The target is a DUF1566 domain-containing protein from Burkholderiales.

Target sequence: MTTITLESIKTEHNRLAEVIAAFEVQIKEKRLFSLPEAEIDLNDGEHYAGIIIGKDGASSHHLILLSGEAEEITWANAVEWAVKAGGELPTRREQALLYANLKEQFKPNWYWSCEQHAAHSDYAWCQYFDNGYQINSYKSAALRARAVRRLIIL

Starting binder sequence: MSFTEKAEIELGNFTVRVFLSSDGKQLKIEIEDEDGDKDSHTFDKSMNELLLKIKSKDGDTIAVMPFYDEATKKLTVKAKTDDDEKEEVIDV

All structures and effects on binding are computed estimates, and none has been tested experimentally.

The first design carries the binder mutations M47V and E49S. M47, in a loop, rests against target H120 and Y123, while E49, in strand 5, forms backbone hydrogen bonds with target N136. The predicted result is an improvement, and this design becomes the parent. V47 keeps both ring contacts and bonds to target N136 through its backbone, while S49 meets target Y123. Binder D44 and L50 gain contacts with target H120 and S137, respectively, although binder K55 loses a salt bridge to target E72. The smaller side chains may let this segment settle closer, but their contributions cannot be separated.

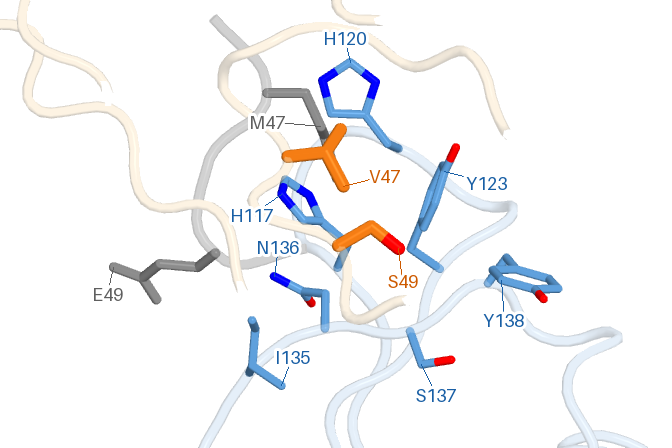
M47V and E49S near target H120, Y123 and N136, with old side chains in gray, new ones in orange and target residues in blue. Each close-up shows one of several predicted models, with close polar atoms joined by dashes; some don't hold up in repeat predictions, and the text doesn't count them.

H41L and L52V alter binder strands 4 and 5. In the parent, H41 hydrogen-bonds to target Y123 and touches Y138, and L52 contacts target W110. Predicted binding worsens sharply, so the parent is kept. The model finds no reliable placement for the binder. Leucine cannot make the histidine's hydrogen bond and valine has a shorter reach than leucine, so either change could contribute.

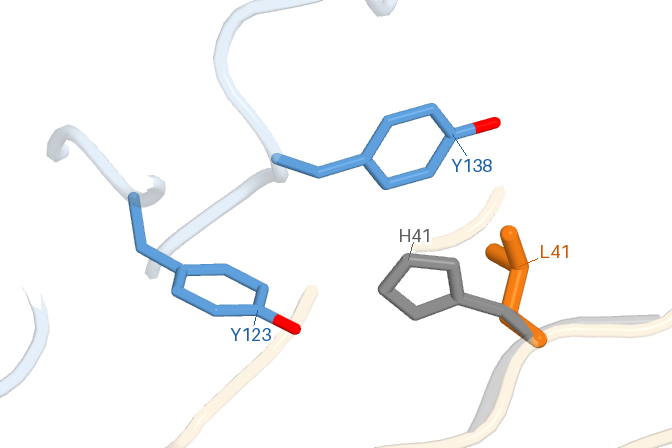
H41L near target Y123 and Y138, with the variant overlaid on the parent's pose.

The next design combines L50H and M65Y. Binder L50 lies against target W110, I135 and S137 and pairs its backbone with N136, while binder M65, in strand 6, touches target W110, Y133 and I135. According to the model, the pair probably lowers affinity greatly, and it is dropped. No dependable pose emerges. Rigid rings bearing polar groups may fit this largely hydrophobic surface less well than flexible, nonpolar side chains.

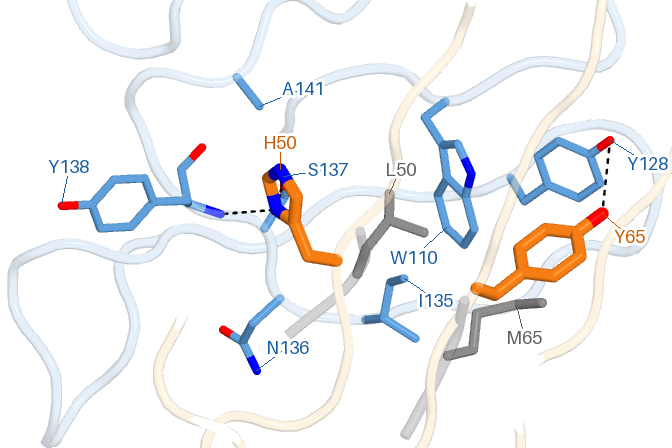
L50H and M65Y near target W110, I135, N136 and S137.

K53Q and S56K change two residues in binder strand 5, neither of which contacts the target consistently. The modeled variant appears to be a stronger binder and becomes the parent. Q53 grazes target W110 and L143, and K56 makes no lasting contact. Binder S49 gains a hydrogen bond to target N136 and binder L50 reaches target Y138, while binder H41 loses its bond to target Y123. The benefit may come from a small resettling of the strand, and cannot be assigned to either mutation.

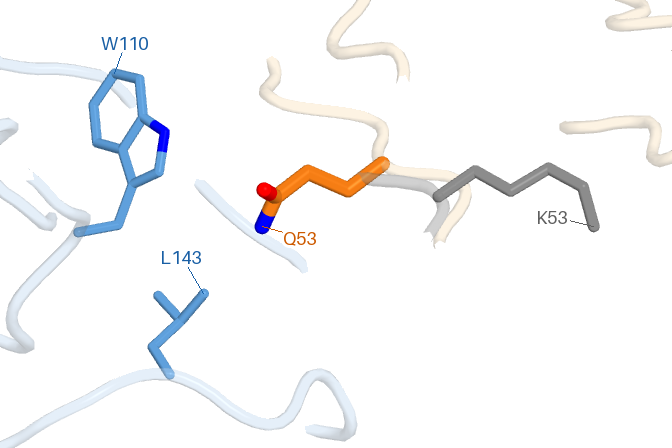
K53Q beside target W110 and L143.

V47S is paired with L51Y. Binder V47 now sits against target H120 and Y123, with a backbone hydrogen bond to H117. Binder L51 contacts target W110 and I135 and pairs its backbone with N136. The design is predicted to fall far short of the parent, which is retained. Its position on the target is uncertain. Serine offers the rings little nonpolar surface, and tyrosine may be too large for the space that leucine fills.

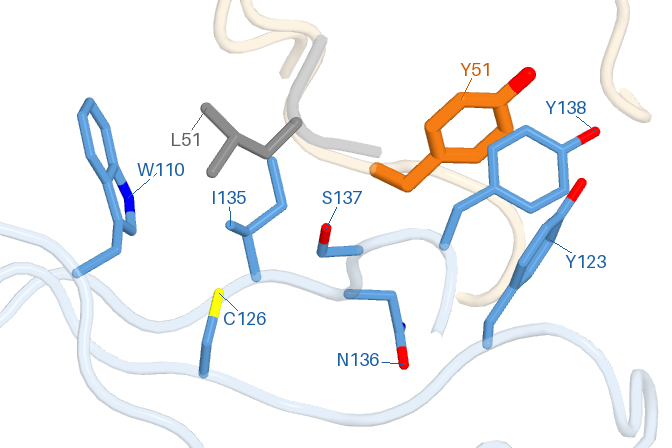
L51Y near target W110, I135 and N136.

N48L replaces a binder loop residue that has no persistent target contact. The computed outcome is a setback, and the mutation is not kept. L48 also stays clear of the target, so contacts do not explain the result. Asparagine may better support the local shape of the loop.

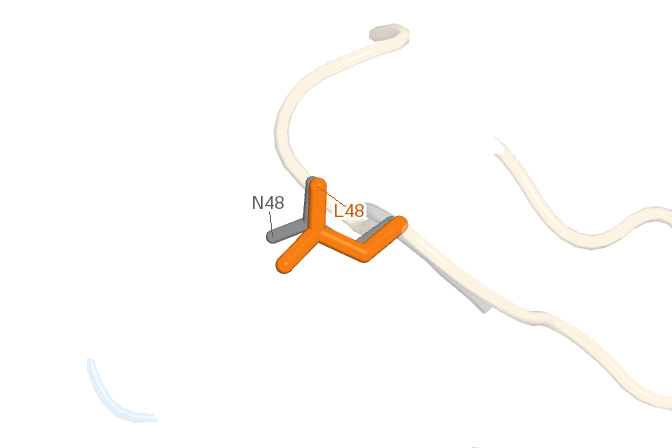
N48L, with no target residue close enough to be drawn.

V47L and Q53F enlarge two binder side chains. V47 contacts target H117, H120 and Y123, and Q53 only brushes target W110 and L143. Binding worsens markedly in the prediction, leaving the parent in place. The binder shifts, and L47 touches the same three rings but lacks the backbone bond to H117, while F53 finds no stable partner. Binder L50 and L52 make new contacts, but binder D44 and S46 lose target H120 and binder S49 loses target I135. The added bulk plausibly displaces the loop.

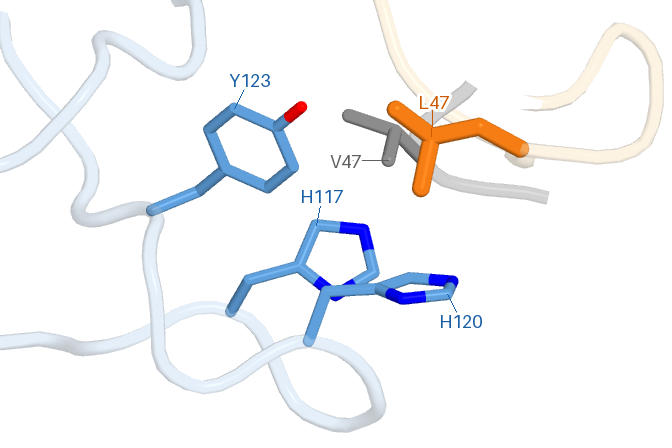
V47L beside target H117, H120 and Y123.

Another design carries V47W and L52T. In the parent, V47 sits at the same three target rings and L52 leans on target Y138. The model indicates that affinity probably drops steeply, and both mutations are discarded. The pose moves, leaving W47 against only target H120 and T52 against target I135. Binder D44 and S46 again lose target H120, and new contacts along strand 5 evidently do not compensate. Tryptophan may overfill the loop's site, while threonine gives up hydrophobic surface.

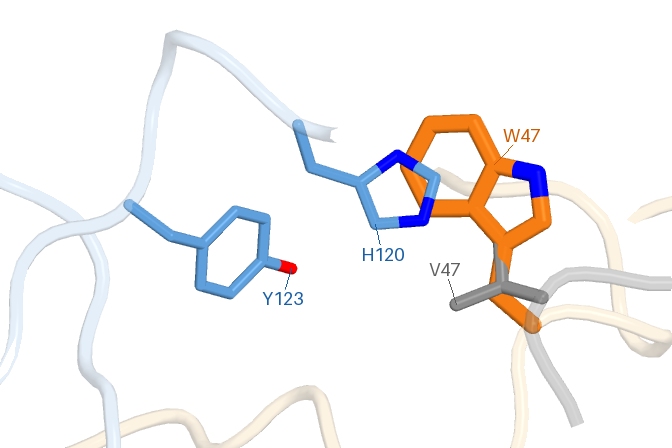
V47W near target H120 and Y123, with the parent binder overlaid on the new pose.

K78I changes a residue in binder strand 7 that makes no regular contact with the target. The variant is modeled as a stronger binder and becomes the parent. I78 makes no such contact either, and the only change noted is that binder F67 loses target Y133. The contacts therefore leave the gain unexplained, although isoleucine favors β-strands and might stabilize the binder's sheet.

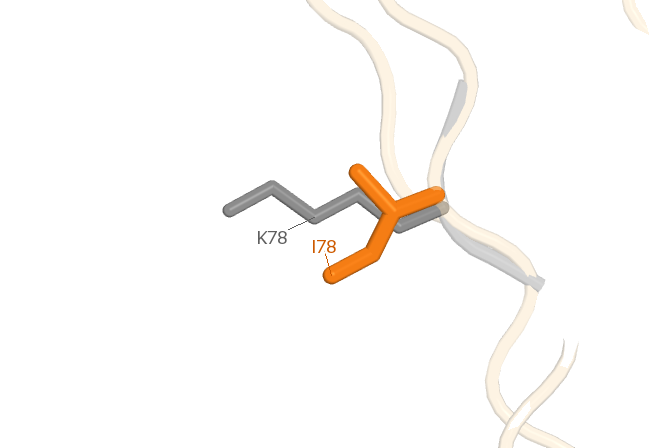
K78I, with no target residue within drawing range.

F43M is combined with L51Y. Binder F43, in strand 4, lightly touches target Y123, while L51 contacts target W110, I135 and N136. This design is predicted to perform far below the parent and is set aside. The model cannot place it with confidence. Both designs containing Y51 behave this way, which suggests that tyrosine fits poorly there, though neither tests it alone.

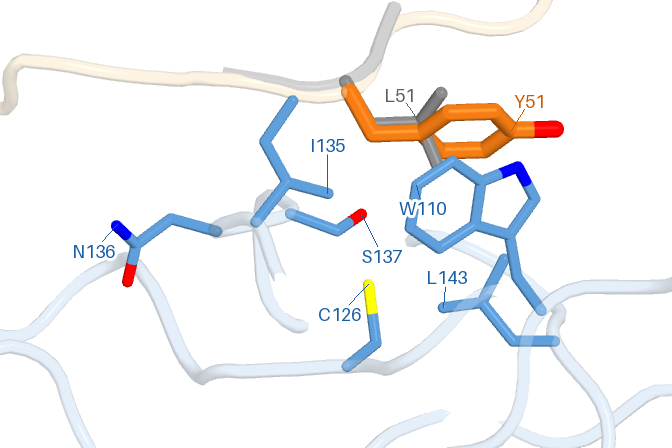
L51Y among target W110, C126, I135 and N136.

E10K and V47F come next. Binder E10, in strand 1, has no sustained target contact, whereas V47 meets target H117, H120 and Y123. The prediction is a large setback, and the parent stands. K10 remains out of contact, and F47 touches all three rings without the backbone bond to H117. Binder D44 and S46 lose target H120, and binder S49 loses a hydrogen bond to target N136. Crowding by phenylalanine is the likelier cause, although the charge reversal may contribute.

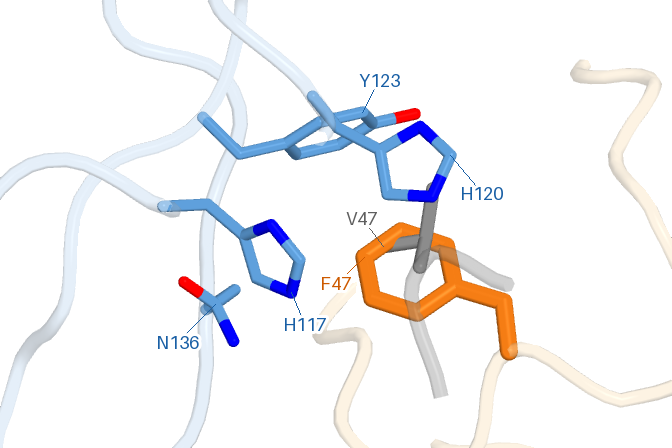
V47F near target H117, H120, Y123 and N136.

E5K and A7G both lie in binder strand 1, where neither original residue engages the target. Predicted binding holds about level, and the parent is unchanged. K5 and G7 likewise make no steady contacts, consistent with these positions lying outside the interface.

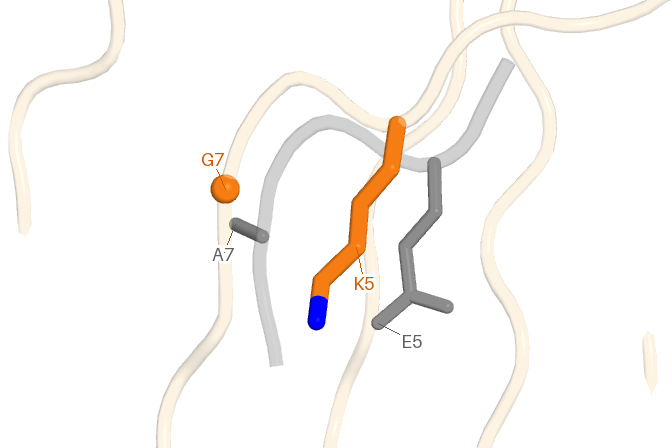
E5K and A7G, with no target residue near enough to be shown.

L50S replaces a binder leucine that nestles against target Y123, S137 and Y138. By the model's estimate, it probably reduces affinity greatly, and it is not adopted. S50 only skims target Y123, I135 and N136. Binder H41 gains a hydrogen bond to target Y123, and binder V47 and S49 gain bonds to target N136. Because this mutation stands alone, it suggests that hydrophobic packing at position 50 is worth more than those added bonds.

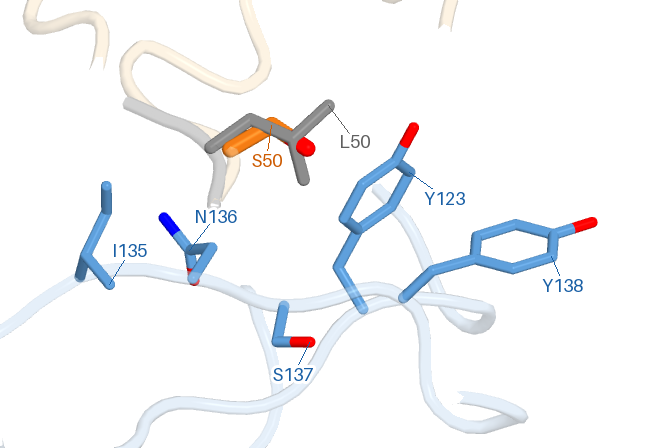
L50S near target Y123, N136, S137 and Y138.

T42S accompanies V47D. Binder T42, in strand 4, makes slight contact with target Y138, and V47 occupies its site at target H117, H120 and Y123. The modeled variant appears to be a much weaker binder, so the parent is retained. No well-defined complex is obtained. Partly burying a charge where valine sat is probably costly, though an effect of T42S is not excluded.

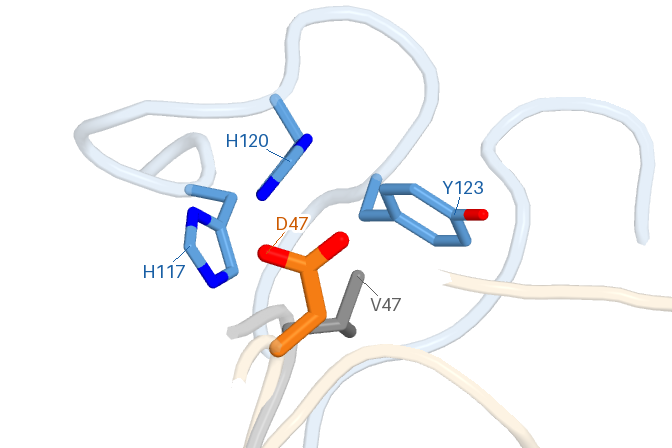
V47D near target H117, H120 and Y123, with the variant superimposed on the parent's pose.

D44S is tested with Q53Y. Binder D44 rests on target H120, and Q53 lies at the fringe of target W110 and L143. The design is expected to underperform the parent by a wide margin and is not carried forward. S44 loses its target contact, and Y53 hydrogen-bonds to target Y123. Binder S49 loses its bonds to target N136, and binder L50 loses target Y138. One new bond apparently cannot offset this loosening of strand 5.

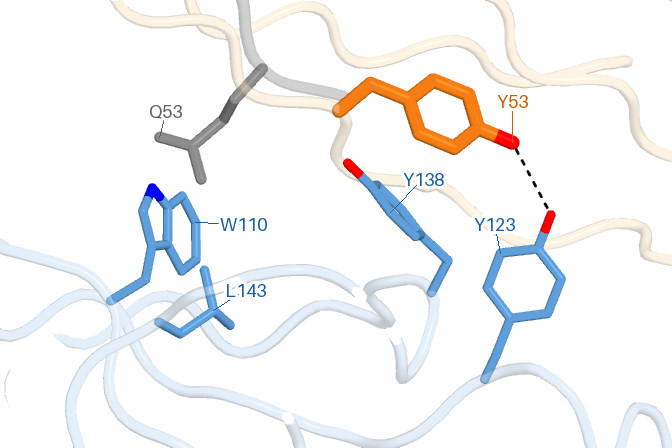
Q53Y with target W110, Y123, Y138 and L143.

The best design overall carries M47V, E49S, K53Q, S56K and K78I. It is predicted to bind far better than the starting binder, with a confidently modeled interface.

Final binder sequence: MSFTEKAEIELGNFTVRVFLSSDGKQLKIEIEDEDGDKDSHTFDKSVNSLLLQIKKKDGDTIAVMPFYDEATKKLTVIAKTDDDEKEEVIDV

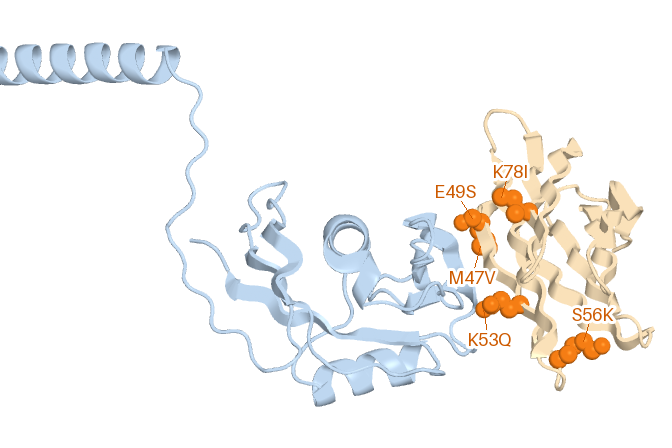
The final complex, with the target in pale blue, the binder in pale orange and the side chains that differ from the start as orange spheres.

The predictions favor a binder that lays a strand along target I135 to Y138, with hydrogen bonds to N136 from the backbone of binder L51 and from a small polar residue, S49. Nonpolar side chains surround this pairing. Binder L50 covers target Y123, S137 and Y138, and binder L52 adds to the contact with Y138. Binder L51 and M65 cover target W110 and I135, with binder F67 also on I135. The preceding loop appears to need a compact hydrophobic residue, V47, against target H120 and Y123 with its backbone bonded to H117, while binder D44 and S46 engage target H120.

The predictions disfavor serine at binder position 50 and leucine at 48, each tested alone. On the less direct evidence of paired mutations, they also disfavor larger, polar or charged replacements for V47, tyrosine at 51, shorter side chains at 52 and aromatic rings at 53. Outside the interface, they favor isoleucine over lysine at binder position 78.